# Fitting a helical minibinder to Pseudomonas FliT

How does a binder cover a greasy surface that is interrupted by charges? That was the problem posed by the flagellar protein FliT from Pseudomonas, whose helices present leucine, methionine and aromatic side chains among aspartates, glutamates and arginines. We began with a 63-residue, two-helix minibinder.

Target sequence: MSALHQIAHTCHALNEALEARDWVTIGQLDLGCRALVDEALVADQEDATALKANLEALMAVYRQLIDVASDERQSLVAEMSNINQAKQATKVYHLFS

Starting binder: MKKKKKKKIEKKLSKLFKKRQKILKKITKNISSEKGSPEELEKEVKEAKKLNKELLKEIKKLK

All structures and outcomes here were computed, and no affinity was measured. Each design was made from the best one so far, the working design, and replaced it only if predicted to be better.

## K to L at position 18, R to M at 20, L to V at 24, L to F at 55

With these four substitutions, predicted affinity rose above that of the starting binder. On the first helix, L18 lay against target R34, as the lysine had, but without a like charge. M20 gave up a salt bridge to target D30 and a hydrogen bond to target Y62, while still packing on that ring. V24 additionally reached target L65, and on the second helix F55 added target L55 to its M59 contact.

A more hydrophobic interface may have helped, though no single substitution could be credited. This became the working design.

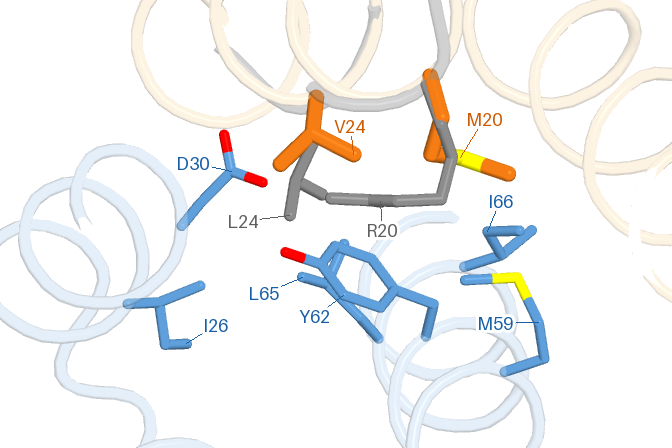
L to V at position 24 and R to M at 20 near target D30, Y62 and L65, with old side chains gray, new ones orange and target residues blue. Only one of the repeated predictions is pictured each time, with dashes for its possible hydrogen bonds; the description keeps to bonds found in a majority of the models.

## F to Q at position 17

With glutamine here, the binder was predicted to perform like the working design. The phenylalanine had touched target C33, R34, V37, L58, M59 and Y62. Glutamine kept R34 and V37 and hydrogen-bonded to Y62, which perhaps offset the lost packing. F17 stayed.

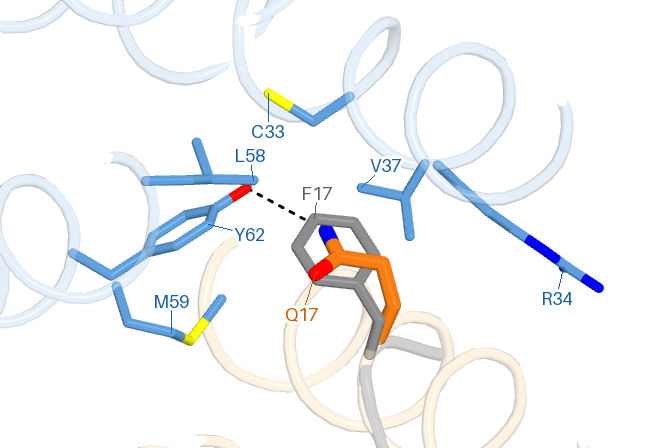
F to Q at position 17 among target C33, R34, V37, L58, M59 and Y62.

## V to I at position 45

In the isoleucine variant, the modelled hold on the target was stronger. Both residues packed from the second helix against target A69 and S70, so no new partner explained the gain. The extra carbon may simply have filled the space over these small side chains better. I45 joined the working design.

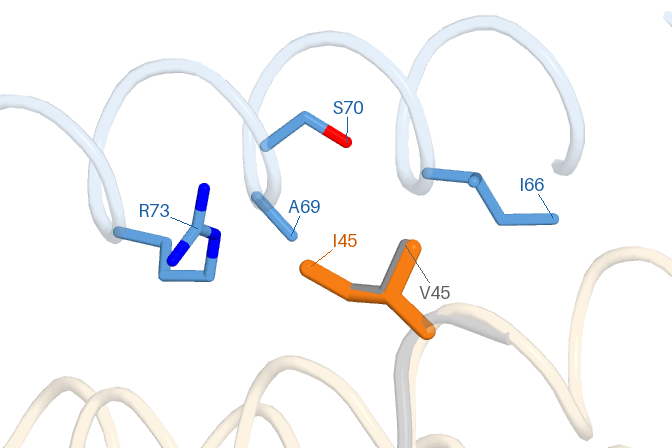
V to I at position 45 beside target A69 and S70.

## E to K at position 10

Predicted affinity was maintained after this charge reversal. Lysine packed on target L41, as glutamate had, and added hydrogen bonds to the backbone of target L41 and A43. They brought no evident benefit, and E10 stayed.

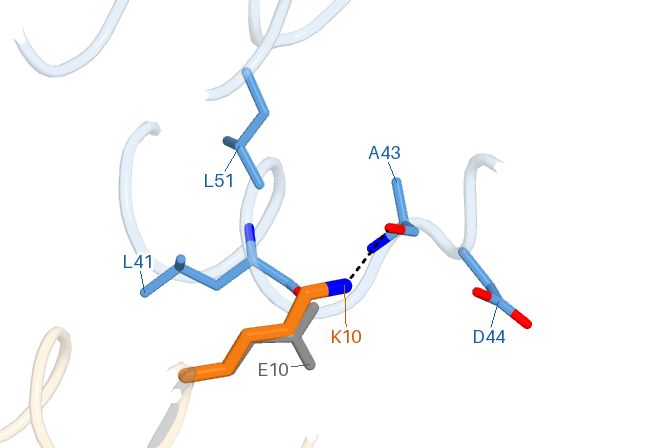
E to K at position 10 near target L41 and A43.

## K to F at position 6

This design underperformed the working design in the predictions. The lysine, near the binder's amino terminus, had formed a salt bridge with target D44 and hydrogen bonds to the backbone of D44 and Q45. Phenylalanine could offer neither and found no stable partner. That acidic loop seemed to favor a hydrogen-bond donor, and K6 was kept.

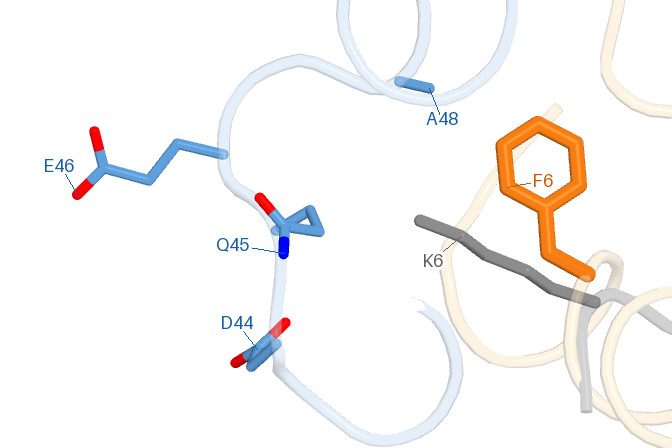
K to F at position 6 beside target D44, Q45 and E46.

## L to R at position 18, I to T at 27, F to A at 55, L to A at 56

In this variant, the computed hold was weaker. R18 gained a salt bridge to target D38 but brought its positive charge close to target R34. Position 27 remained peripheral. The two alanines surrendered most of the packing on target L55, E56 and M59. Repulsion, lost packing or both could have been responsible, and the set was dropped.

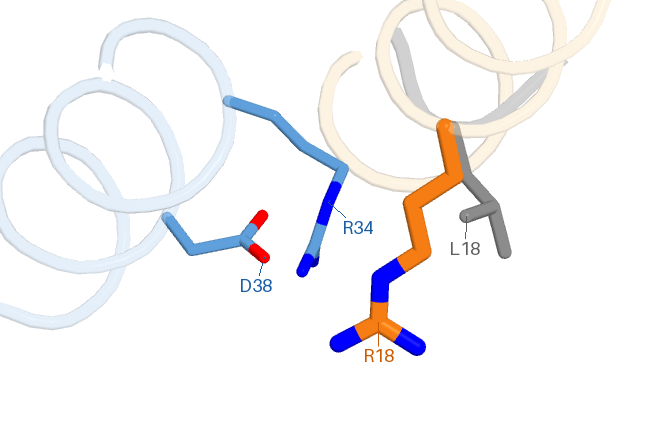
L to R at position 18 with target R34 and D38.

## F to D at position 17, L to H at 41, N to D at 52, I to Q at 59

Predicted affinity fell sharply after these substitutions, and the binder shifted on the target. D17 only grazed the patch that phenylalanine had covered. H41 still lay on target R73, and D52 traded a hydrogen bond to the backbone of target M59 for a salt bridge with R63. Q59 hydrogen-bonded to target E56 but left K52 and L55.

Since neutral glutamine had been tolerated at position 17, a charge beside that hydrophobic patch was one plausible, unproven cause. Nothing was carried forward.

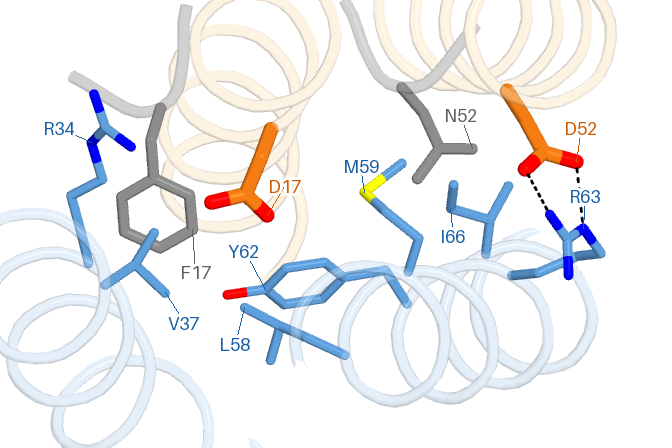
F to D at position 17 and N to D at 52 near target V37, M59, Y62 and R63.

## Q to W at position 21, L to Y at 41, A to R at 48, L to F at 62

This design was predicted to fall far short of the working design. The original residues had touched target D30, L31 and R34 from position 21, R73 from 41, I66 from 48 and L51 from 62. All four replacements were larger, so crowding was conceivable, but no reliable arrangement of the complex emerged to show it. The set was discarded.

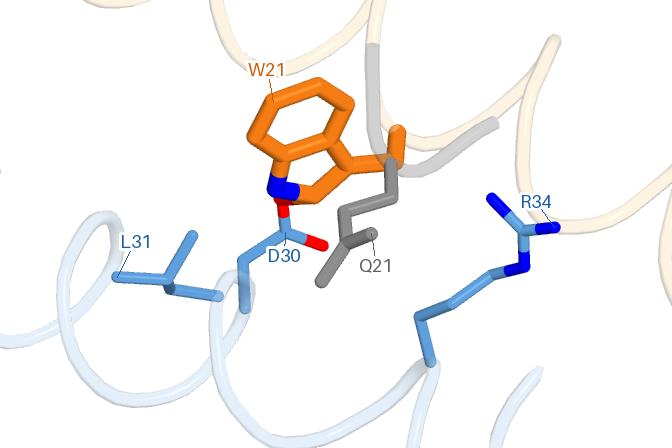
Q to W at position 21 with target D30, L31 and R34.

## K to R at position 6, L to F at 13, L to Y at 18, K to Y at 60

Here the modelled hold was much weaker. R6 hydrogen-bonded to the backbone of target L41 in place of D44 and Q45, so keeping the charge did not preserve the loop contacts. F13 added target L55 to its L41 contact, Y18 stayed on target R34, and Y60 settled against target K52. The added aromatic packing did not rescue the design, which was set aside.

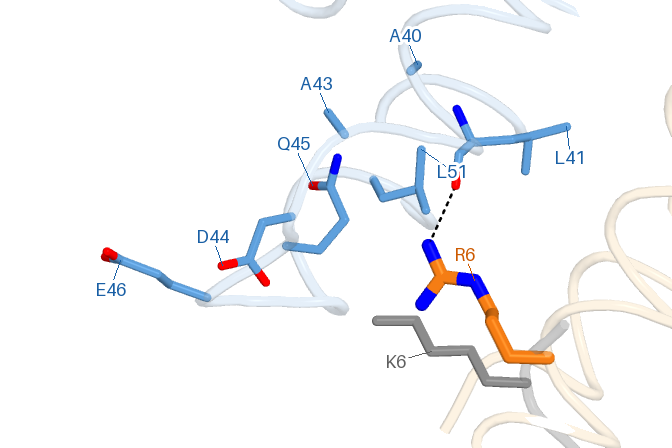
K to R at position 6 near target L41, D44 and Q45.

## Q to F at position 21, I to M at 31, S to Y at 32, I to N at 59

Computed affinity dropped steeply with this group. F21 replaced hydrogen bonds to the backbone of target D30 and L31 with packing. M31 kept target W23, A69 and E72, and Y32 leaned more fully on W23. N59 hydrogen-bonded to the backbone of target K52 and lost E56. These modest differences did not explain so large a fall, and the working design stood.

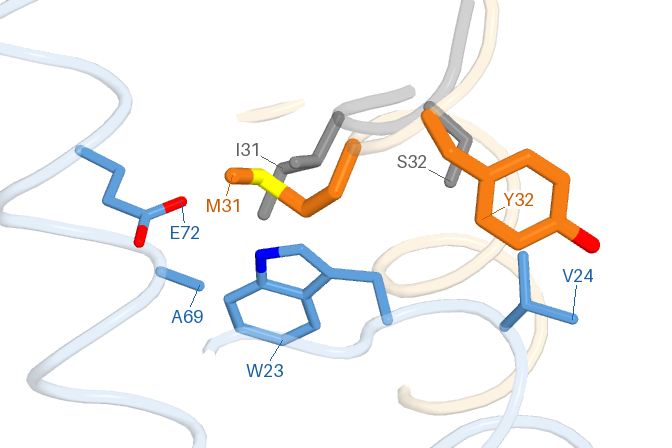
I to M at position 31 and S to Y at 32 near target W23, A69 and E72.

## K to F at position 6, K to G at 25, N to H at 52, L to V at 56

The resulting binder was predicted to underperform the working design. F6 touched target A48 but again lacked lysine's polar bonds. G25 stayed marginal to the interface, though glycine can destabilize a helix. H52 kept its backbone hydrogen bond and added packing on target M59, Y62, R63 and I66, while V56 lost target E56. Phenylalanine at position 6 had been unfavorable alone and might have sufficed here. None was kept.

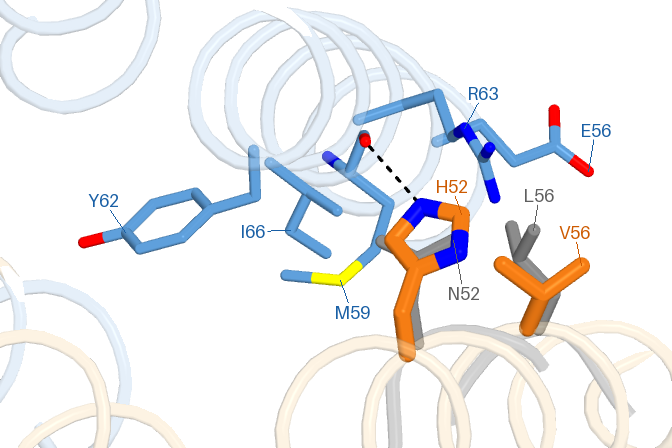
N to H at position 52 and L to V at 56 near target E56, M59, Y62, R63 and I66.

## F to I at position 55

In the isoleucine variant, the predicted hold was unchanged. The smaller side chain lost target L55 but stayed on M59, suggesting that this position needed no aromatic ring. F55 remained.

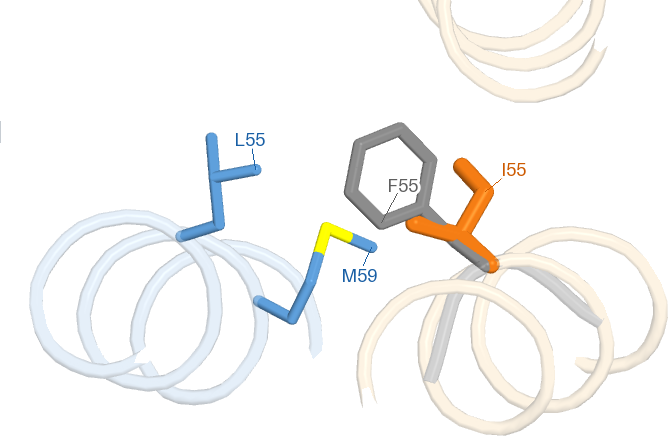
F to I at position 55 with target L55 and M59.

## Q to F at position 21

With this substitution alone, predicted affinity was maintained. Phenylalanine packed on target D30, L31 and R34, apparently making up for glutamine's backbone hydrogen bonds. By itself, then, it could not account for the earlier group's steep fall. Binder K6 also lost its salt bridge without evident cost, hinting that its backbone bonds mattered more. Q21 stayed.

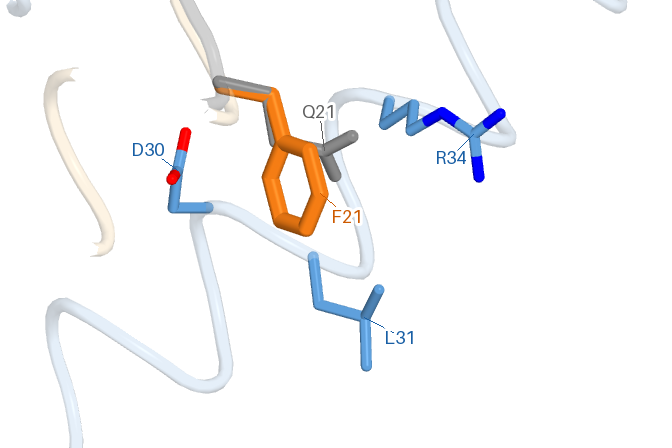
Q to F at position 21 against target D30, L31 and R34.

## K to Y at position 49

This binder performed like the working design in the calculations. Tyrosine kept lysine's contact with target I66, added R63 and hydrogen-bonded to D67. Meanwhile, binder K6 again lost its salt bridge. With no net gain, K49 was retained.

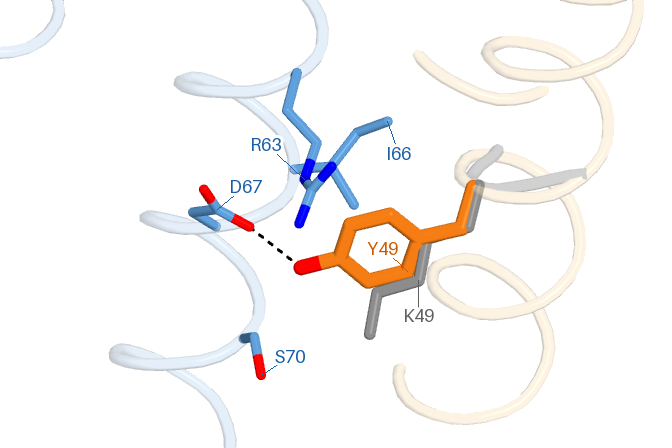
K to Y at position 49 near target R63, I66 and D67.

## L to H at position 13

In the histidine variant, the modelled hold was far weaker. Both side chains packed on target L41, but a polar ring was probably a poor partner for that leucine. Nearby, binder K6 lost its salt bridge to target D44 and its hydrogen bond to the Q45 backbone, suggesting that this whole end of the helix was disturbed. L13 was kept.

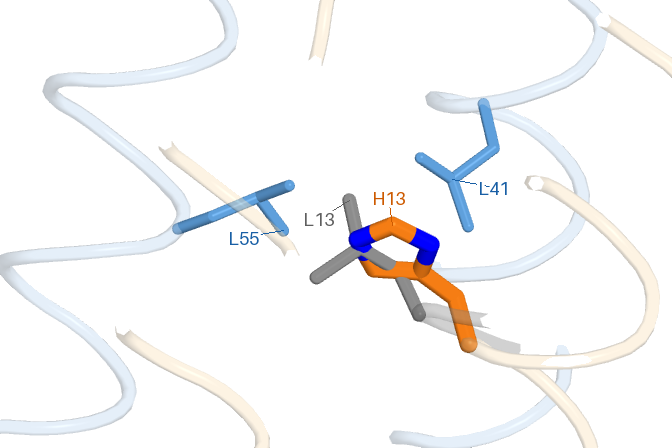
L to H at position 13 beside target L41 and L55.

## E to Y at position 10, E to Y at 42, I to Y at 45, A to L at 48

Predicted affinity held steady through these substitutions. Y10 added target L51 to its L41 contact, and Y45 spread beyond target A69 and S70 to I66 and R73. Y42 and L48 kept their target partners, R73 and I66 respectively. Elsewhere, binder L62 left target L51. The bulk was accommodated without net benefit, and the working design stood.

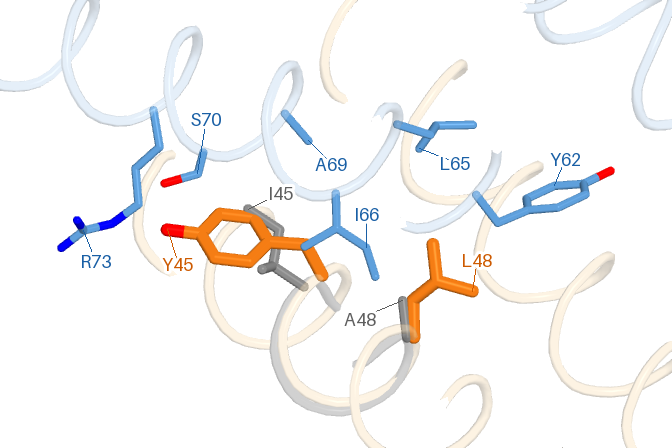
I to Y at position 45 and A to L at 48 near target I66, A69, S70 and R73.

## L to A at position 13, I to Q at 45, I to T at 59, K to R at 63

This design was computed to underperform the working design, and the binder moved on the target. A13 still touched target L41, with less surface to offer. Q45 left target A69 and hydrogen-bonded to D67 and S70. T59 left target K52 and L55 and hydrogen-bonded to E56, with which the formerly peripheral R63 made a salt bridge. The new polar bonds may not have repaid the lost hydrophobic packing, and the set was dropped.

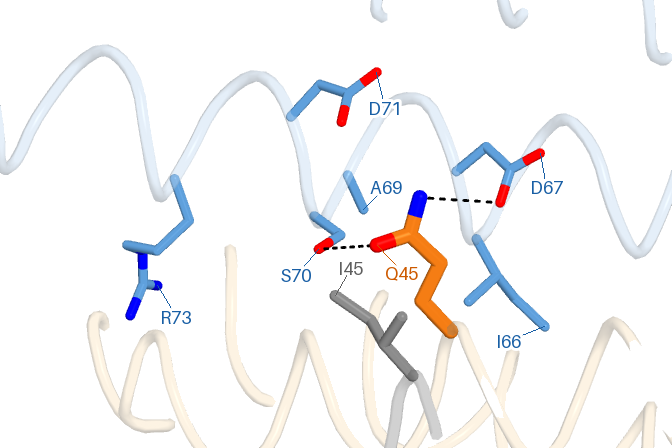
I to Q at position 45 near target D67, A69 and S70.

## What this target wanted

The best design carried K to L at position 18, R to M at 20, L to V at 24, V to I at 45 and L to F at 55. It was predicted to bind far better than the starting binder, with a confidently modelled interface.

Final binder: MKKKKKKKIEKKLSKLFLKMQKIVKKITKNISSEKGSPEELEKEIKEAKKLNKEFLKEIKKLK

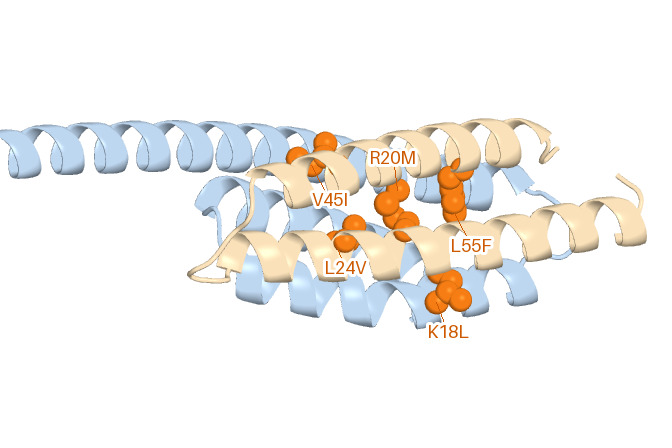
The final complex, with the target pale blue, the binder pale orange and side chains that differ from the start as orange spheres.

The predictions favored a largely hydrophobic face with a polar anchor at one end. The clearest preferences on the binder were lysine at position 6 for the target's D44 and Q45 loop, leucine at 13 against target L41, and isoleucine over valine at 45 against target A69 and S70. L18, M20, V24 and F55, spanning target R34, Y62, L65 and M59, were supported only as a group.

Binder position 17 covered a broad patch and accepted phenylalanine or glutamine, as did 21, while 55 accepted phenylalanine or isoleucine. Positions 10 and 49 also tolerated change.

The predictions argued most directly against phenylalanine at 6 and histidine at 13. Aspartate at 17, arginine at 18, alanines at 55 and 56, and polar residues at 59 were suspect, but appeared only alongside other substitutions. Extra hydrogen bonds or aromatic contacts were not enough in themselves to raise predicted affinity.